# Reading a minibinder interface on a phasin domain

The binder covers a helical surface of a phasin domain-containing protein from unclassified Elusimicrobiota. Aromatic and aliphatic side chains make up much of this surface, with polar and charged ones among them.

Target sequence: MRKQKEDVKQQAVESINESIEIGIEAQEKLEEMWQQGIEDSFEAAQSGLRQVRSAAASLGAGMPWAAALQPATDVYYGLQEKNLESARSAAKAAFGVYRKSFAAPVRKMMRERSSRLAEKVGA

Starting binder, 63 residues with two helices facing the target: SERERRLEALREFVRAMSAAARVLAAAADDSDGGGGVSRALRRFRRSQPRMGLVLASQLSFLL

Computed backbone of the complex, before any changes:
């Protein structure tokens, strides 16, 4: 009777602690997947821009009138490359700030509240 | 206050992700036909509802 009540309490404590860690791991995994998705998108965009720039240069080399436009198209593509790299760097920095200034403190609070609940249940 | 600072960090993050998505959408509209950017962006967009749930859950612990 009392031994069954103590076993139920111990199972409840273990369930609380396991549940919070599963939730935290799920959050971390989804954040990593989301960051990786953004990085993959930028990599594809930068690779595609390099391919378009190379193709445009090859096409222009075969057209004498296009050679006069080459400086303007170089400025245009250079600005696009700079814009993509700047946006990629900003997104990476934003993830860092989010993890440090928001997600990590929240996860610490989640663990602290879970520990307090487990202590009450185990008493 | 610390809670206000943390909420501002989240707002800046959402703002930055919206800006990144706009830059990537413009890159996809360059009509290369290859679909690499569009495919990656579509995969990213499909994950947004789940990330929204993560952020909402984290907010509920803060508030």
């Amino acid at each position: 009777m009392r031994k069954q009540k103590e076993d139920v309490k111990q199972q409840a404590v273990e369930s609380i602690n396991e549940s919070i860690e599963i939730g935290i791991e799920a959050q971390e995994k989804l954040e990593e997947m989301w960051q990786q998705g953004i990085e993959d998108s930028f990599e594809a965009a930068q690779s595609g821009l390099r391919q378009v720039r190379s193709a445009a240069a090859s096409l222009g080399a075969g057209m004498p009138w296009a050679a006069a436009l080459q400086p303007a198209t170089d400025v245009y593509y250079g600005l696009q490359e700079k814009n993509l790299e700047s946006a990629r760097s900003a997104a990476k920095a934003a993830f860092g700030v989010y993890r440090k200034s928001f997600a990590a403190p929240v996860r610490k609070m989640m663990r602290e509240r879970s520990s307090r609940l487990a202590e009450k249940v185990g008493a | 206050s610390e809670r206000e600072r943390r909420l501002e960090a989240l707002r800046e993050f959402v703002r930055a992700m919206s800006a990144a998505a706009r830059v990537l959408a413009a890159a996809a509209d360059d009509s290369d036909g290859g679909g690499g950017v569009s495919r990656a962006l579509r995969r990213f967009r499909r994950s947004q509802p789940r990330m929204g749930l993560v952020l909402a859950s984290q907010l509920s612990f803060l508030l």

All structures and outcomes here are computed, and none has been confirmed by experiment. Each round swaps binder residues in the incumbent, the best design so far, and compares the result with it.

## Round 1: Met51 to Arg, Gln58 to Glu

In helix 2, Met51 rests on the target's Glu31, Trp34 and Tyr98, while Gln58 hydrogen-bonds to its Gln27, Glu31 and Tyr98. Do these swaps improve or worsen binding?

Prediction: They worsen it greatly.

Arg51 retains only Trp34. Glu58 forms a salt bridge with the target's Arg107 but sits near its Glu31, so repulsion may compound the lost packing.

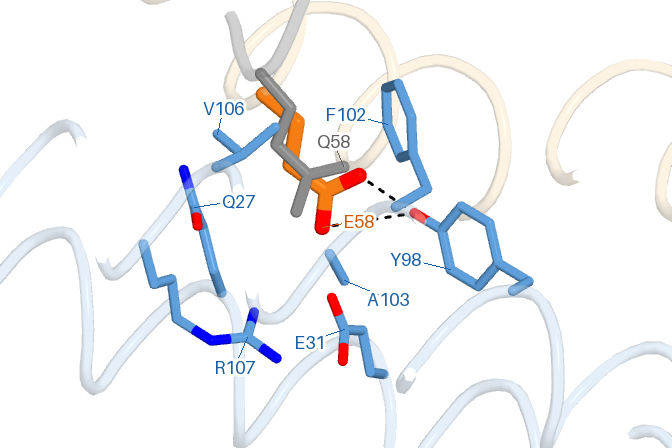
Gln58 to Glu near target Glu31, Tyr98 and Arg107, with the old side chain gray, the new one orange and the target's residues blue. Throughout, dashed lines are the polar contacts of just the one model drawn; only those that persist from model to model count as bonds in the text.

## Round 2: Leu24 to Thr, Val37 to Ala

Leu24, in helix 1, covers the target's Ile38, Ser41 and Phe42; Val37, in helix 2, meets its Ala44 and Ala45. Do the swaps strengthen the hold?

Prediction: No, binding gets weaker.

Thr24 loses Ile38, and Ala37 loses Ala45. The shorter side chains probably bury less nonpolar surface.

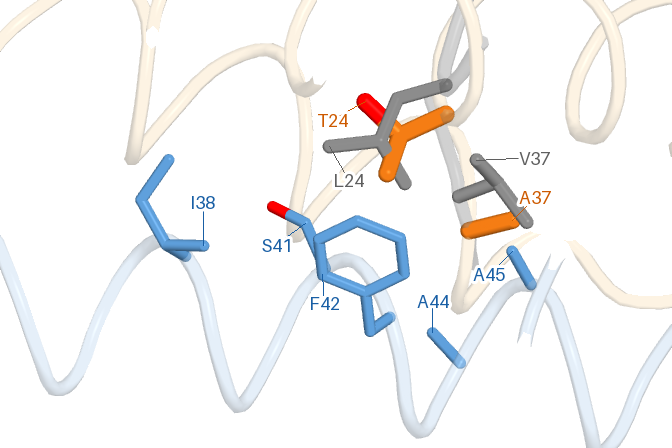
Leu24 to Thr and Val37 to Ala beside target Ile38, Phe42, Ala44 and Ala45.

## Round 3: Leu10 to Glu, Met17 to Val

Along helix 1, Leu10 touches the target's Tyr98 and Phe102, and Met17 its Trp34, Ala91 and Phe95. Does this pair hurt binding?

Prediction: Yes, badly.

The variant has no reliable placement on the target. A charge among aromatic rings and a shorter reach at position 17 are both plausible causes.

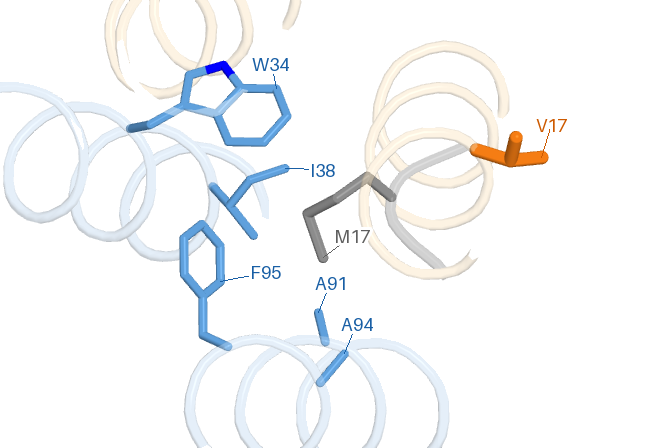
Met17 to Val, overlaid on the earlier pose, near target Trp34, Ala91 and Phe95.

## Round 4: Phe44 to Ile, Met51 to Val, Leu55 to Tyr

Phe44 lies over the target's Trp34, Gly37 and Ile38. Met51 spans its Glu31, Trp34 and Tyr98, and Leu55 also meets Tyr98. Keep, cut or indifferent?

Prediction: Cut; binding worsens sharply.

Ile44 and Tyr55 retain their partners, but Val51 reaches only Trp34, and binder Met17 loses that ring. Packing around Trp34 probably loosens.

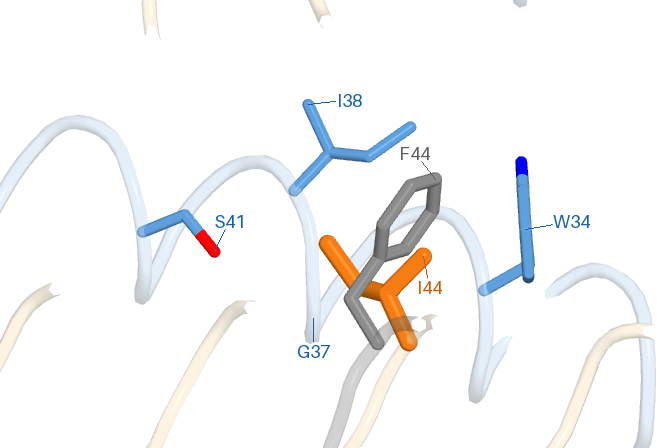
Phe44 to Ile against target Trp34, Gly37 and Ile38.

## Round 5: Ala27 to Ile, Met51 to Glu, Val54 to Thr

Ala27 grazes the target's Ala45, Met51 sits against its Glu31, Trp34 and Tyr98, and Val54 against its Gln27 and Leu30. Does binding go up, down or stay flat?

Prediction: Down.

The binder shifts. Ile27 finds target Leu84, but Glu51 and Thr54 make no lasting contact, suggesting that polar groups suit this stretch poorly.

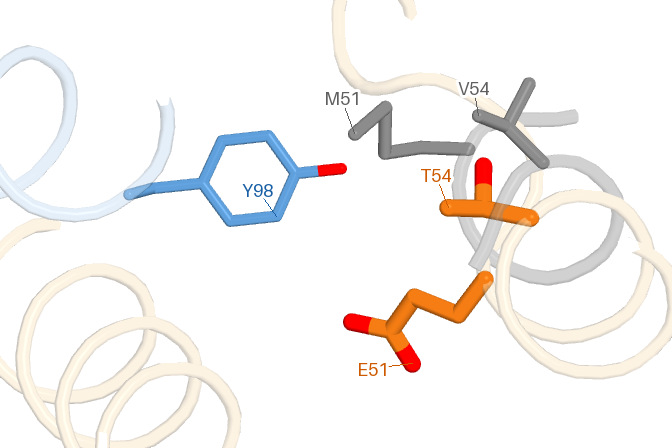
Met51 to Glu and Val54 to Thr near target Tyr98, with the old binder overlaid on the new pose.

## Round 6: Gln48 to Arg, Leu59 to Ala

In helix 2, Gln48 leans on the target's Trp34 and Leu59 on its Phe102. Is the variant a stronger binder?

Prediction: No, it binds about as well.

Both contacts fade, while binder Leu62 gains target Val106. Neither original side chain seems essential, and the incumbent stays.

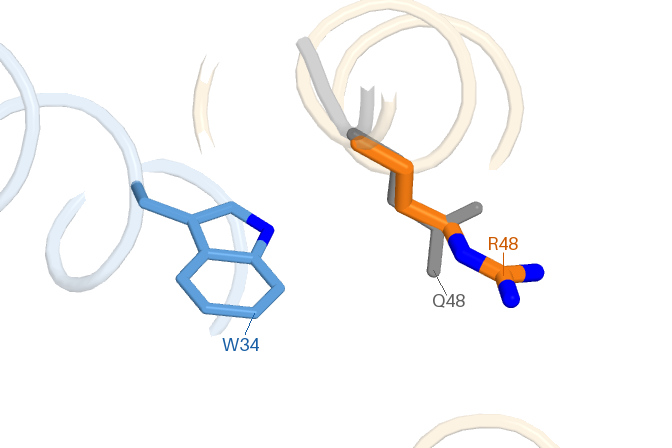
Gln48 to Arg beside target Trp34.

## Round 7: Ala16 to Gly, Ala20 to Lys, Phe44 to Gly

Ala16 brushes the target's Ala94, Ala20 meets its Phe42, and Phe44 covers its Trp34, Gly37 and Ile38. Is binding improved or worsened?

Prediction: Worsened, by a wide margin.

No dependable pose emerges. Glycine removes the ring at position 44 and tends to destabilize helices, while lysine brings charge to a nonpolar spot; any of these could matter.

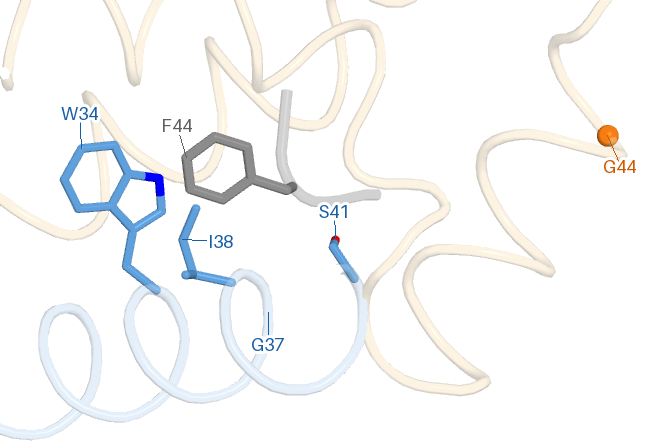
Phe44 to Gly, overlaid on the earlier pose, near target Trp34, Gly37 and Ile38.

## Round 8: Phe44 to Tyr, Met51 to Trp, Phe61 to Tyr

Phe44 and Met51 flank the target's Trp34, and Phe61, late in helix 2, rests on its Met110 and Arg113. Do these swaps tighten the grip?

Prediction: No, binding gets much weaker.

Trp51 keeps methionine's partners and Tyr61 adds target Met109, but Tyr44 loses target Gly37. Binder Gln48 and Leu55 also lose contact, perhaps through crowding.

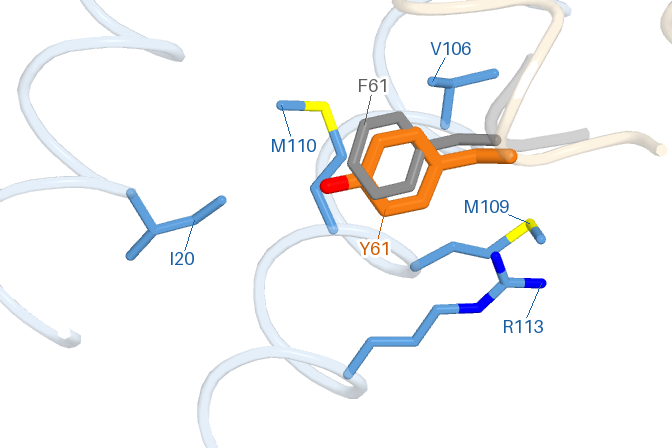
Phe61 to Tyr near target Met109, Met110 and Arg113.

## Round 9: Phe13 to Glu, Leu24 to His, Ser47 to Arg

Phe13 nestles among the target's Trp34, Ala94, Phe95 and Tyr98. Leu24 covers its Ile38 and Phe42, and Ser47 hydrogen-bonds to its Trp34. Do the swaps harm binding?

Prediction: Yes, severely.

The binder's position becomes uncertain. Burying polar or charged groups on this nonpolar surface is probably costly.

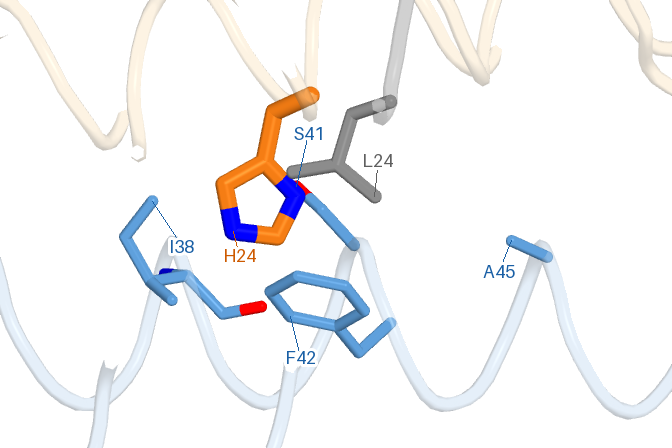
Leu24 to His, overlaid on the earlier pose, near target Ile38, Ser41 and Phe42.

## Round 10: Ala21 to Glu, Ala40 to Gly, Leu59 to Ala

Ala21 has no regular partner, Ala40 touches the target's Ser41, and Leu59 its Phe102. What is your call: keep, cut or indifferent?

Prediction: Indifferent; binding is flat, so the incumbent stays.

Glu21 remains out of contact, which may explain why its charge is tolerated. Gly40 makes a backbone hydrogen bond to Ser41, and binder Leu62 again gains target Val106.

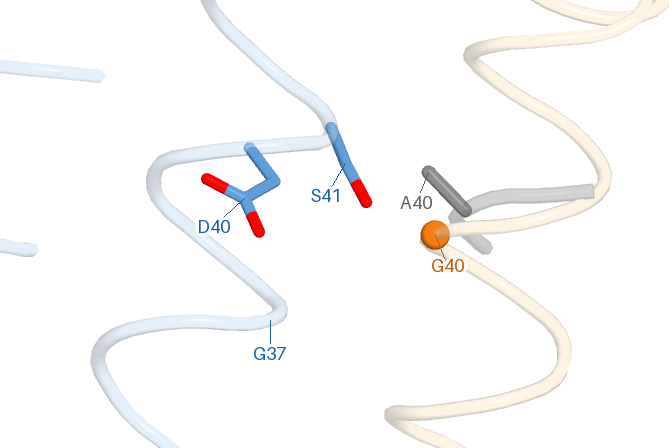
Ala40 to Gly beside target Gly37, Asp40 and Ser41.

## Round 11: Phe13 to Tyr, Met17 to Lys

These residues sit one helical turn apart, sharing the target's Trp34 and Phe95. Is binding up, down or flat?

Prediction: Far down.

No trustworthy pose results. The aromatic cluster probably offers little to satisfy a buried hydroxyl or a charged amine.

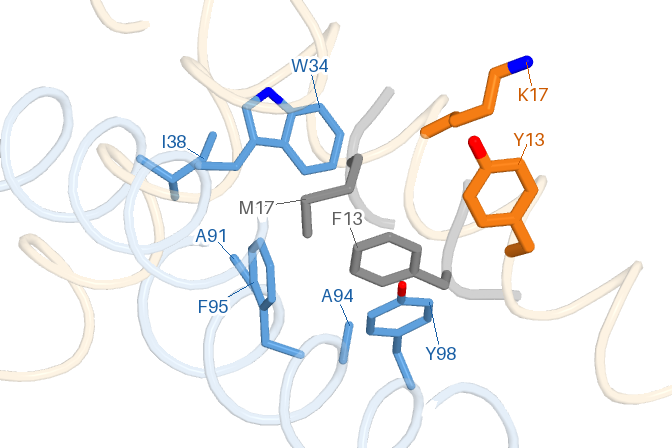
Phe13 to Tyr and Met17 to Lys, overlaid on the earlier pose, among target Trp34, Phe95 and Tyr98.

## Round 12: Arg6 to Phe, Val23 to Asn

Arg6 hydrogen-bonds to the backbone of the target's Ser101 and lies against its Pro105; Val23 touches its Ala87. Does this make a stronger binder?

Prediction: No, a much weaker one.

Where the variant sits is unclear. Phenylalanine cannot supply arginine's hydrogen bond, and asparagine makes a nonpolar contact polar; either might contribute.

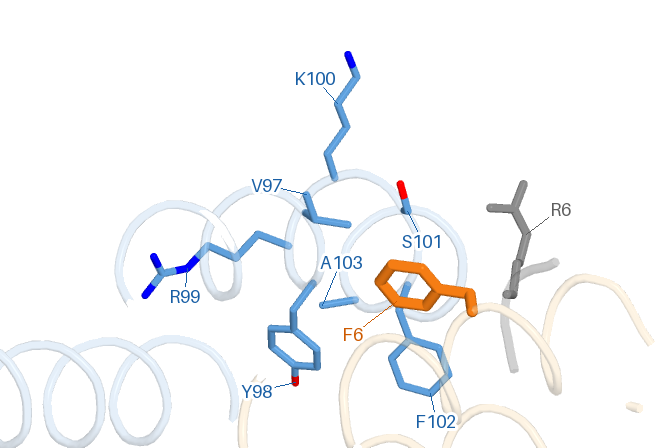
Arg6 to Phe, overlaid on the earlier pose, near target Ser101 and Phe102.

## Round 13: Ala20 to Leu, Leu24 to Trp

Both residues meet the target's Phe42, and Leu24 also reaches its Ile38 and Ser41. Will binding improve or worsen?

Prediction: It worsens greatly.

The binder finds no convincing position. Both replacements are hydrophobic, so excess bulk is the likelier problem.

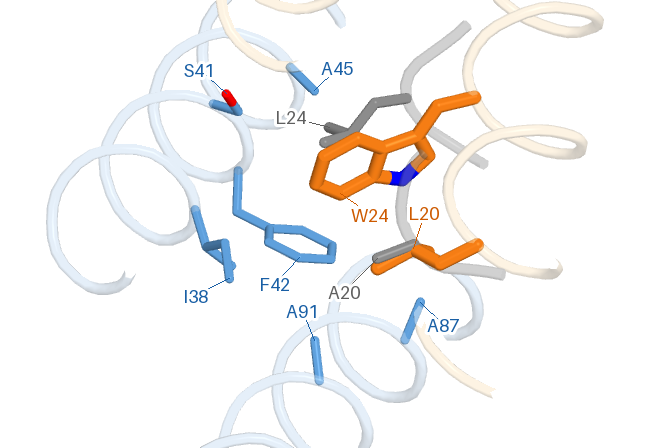
Ala20 to Leu and Leu24 to Trp near target Ile38, Ser41 and Phe42.

## Round 14: Ala16 to Ile, Val23 to Asn, Phe44 to Tyr

Ala16 skims the target's Ala94, Val23 meets its Ala87, and Phe44 covers its Trp34, Gly37 and Ile38. Is the hold strengthened?

Prediction: No, it weakens.

Ile16 packs against target Ala90 and Ala94, and Asn23 keeps Ala87. Tyr44 retains only Ile38, while binder Met17 and Gln48 also leave Trp34, which may outweigh the added packing.

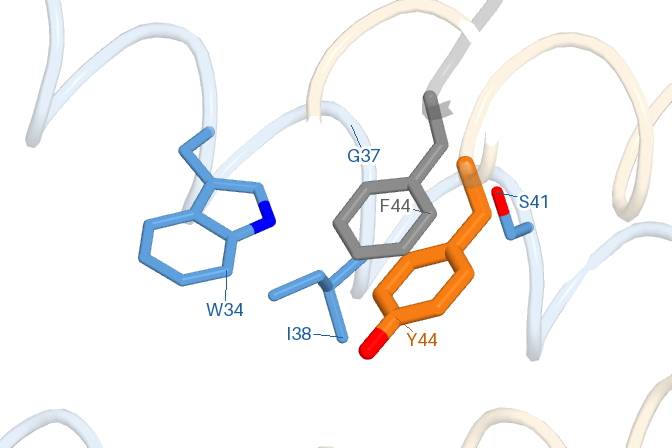
Phe44 to Tyr near target Trp34, Gly37 and Ile38.

## Round 15: Phe13 to Trp, Ala27 to Gly, Ala40 to Val

Phe13 occupies the target's aromatic cluster around Phe95, Ala27 grazes its Ala45, and Ala40 touches its Ser41. Does binding suffer?

Prediction: Yes, heavily.

Trp13 keeps the same partners, Gly27 loses its faint contact, and Val40 adds target Asp40 and Ala44. These contacts do not explain the drop.

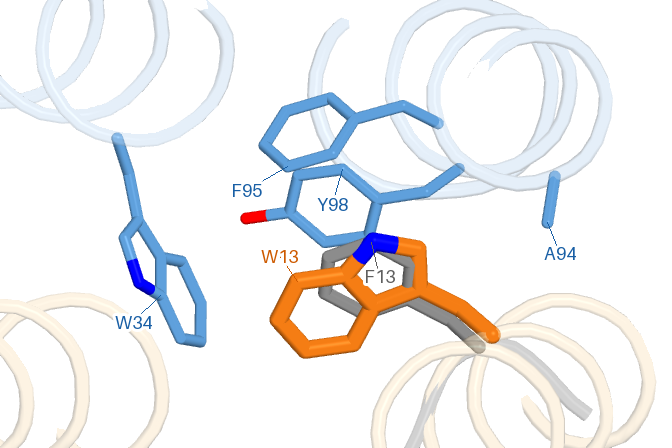
Phe13 to Trp among target Trp34, Ala94, Phe95 and Tyr98.

## Round 16: Gln58 to Val, Phe61 to Gln

Besides making hydrogen bonds, Gln58 packs against the target's Gln27, Phe102 and Val106. Phe61 rests on its Met110 and Arg113. Keep, cut or indifferent?

Prediction: Cut; binding falls steeply.

The pose is left unresolved. Valine may be too short for this site, and glutamine lacks phenylalanine's broad nonpolar face.

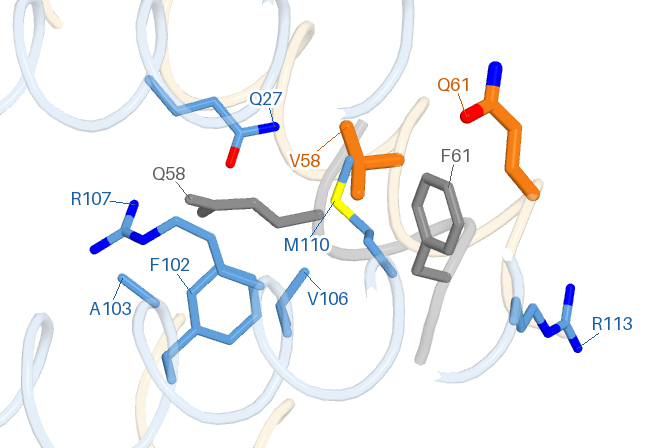
Gln58 to Val and Phe61 to Gln near target Phe102, Val106, Met110 and Arg113.

## Round 17: Ser31 to Thr, Gln58 to Met, Leu59 to Ala

Ser31, at the end of helix 1, has no steady partner. Gln58 hydrogen-bonds to the target's Gln27, Glu31 and Tyr98, and Leu59 touches its Phe102. Up, down or flat?

Prediction: Up, making this variant the incumbent.

Thr31 reaches target Gly48 and Leu49. Met58 gives up the hydrogen bonds and packs against target Gln27, Phe102, Ala103 and Val106; unlike glutamate or valine, it is both long and uncharged. Ala59 barely meets Phe102 and also appears in the neutral rounds, so the gain probably comes from Thr31, Met58 or both.

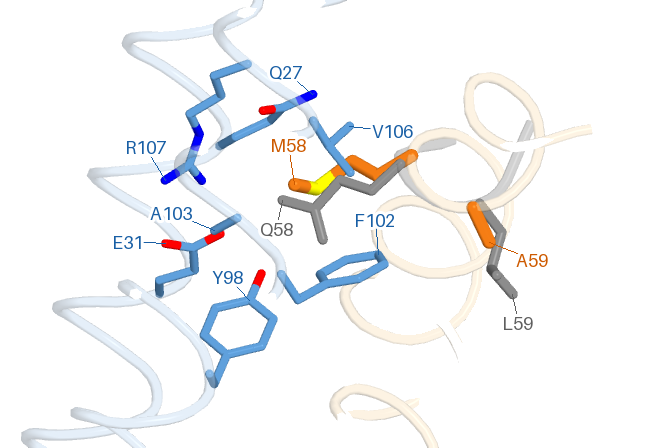
Gln58 to Met and Leu59 to Ala near target Gln27, Phe102, Ala103 and Val106.

## Round 18: Gly36 to Asn, Ser47 to Val

In helix 2 of the new incumbent, Gly36 grazes the target's Ala44 and Ser47 hydrogen-bonds to its Trp34. Is this variant a stronger binder?

Prediction: Yes, stronger, and it becomes the incumbent.

Asn36 still only grazes Ala44, whereas Val47 packs against target Leu30, Met33 and Trp34. That nonpolar contact plausibly outweighs the lost hydrogen bond, though neither swap is tested alone.

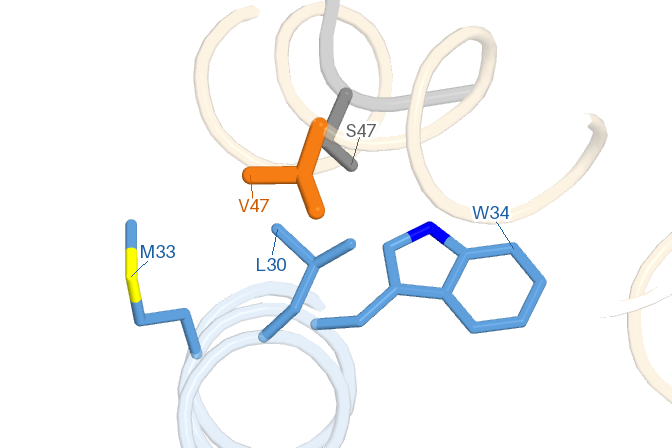
Ser47 to Val against target Leu30, Met33 and Trp34.

## The resulting design

The best design carries Ser31 to Thr, Gly36 to Asn, Ser47 to Val, Gln58 to Met and Leu59 to Ala. It is predicted to bind far better than the start, with a confidently modelled interface.

Final sequence: SERERRLEALREFVRAMSAAARVLAAAADDTDGGGNVSRALRRFRRVQPRMGLVLASMASFLL

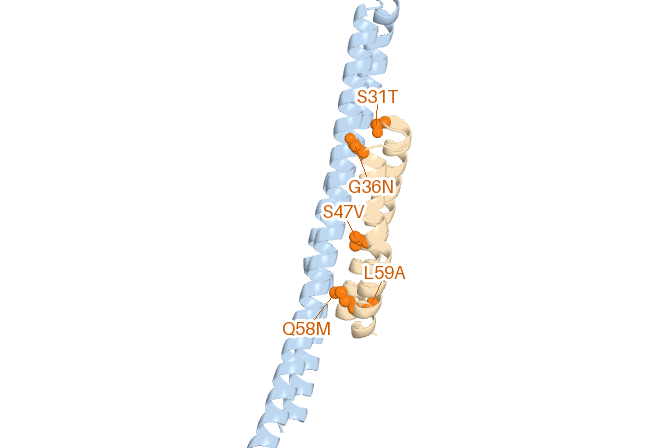
The final complex, with the target pale blue, the binder pale orange and the side chains that differ from the start as orange spheres.

## What this target wants

The predictions favor closely fitted nonpolar side chains around the target's Trp34, Phe95, Tyr98 and Phe102. On binder helix 1, that means Leu10, Phe13 and Met17, followed by a small Ala20 and a medium-sized Leu24 against target Ile38 and Phe42. Binder Arg6 supplies a hydrogen bond at the edge.

On helix 2, they favor Phe44, a compact hydrophobic residue at 47, flexible methionines at 51 and 58, and an aromatic ring at 61. Binder positions 21, 48 and 59 appear more forgiving.

They disfavor charge in the nonpolar core, shortening the side chains that reach into it, and extra bulk at binder positions 13, 20, 24, 44 and 51. Because every round combines swaps, these preferences remain inferences.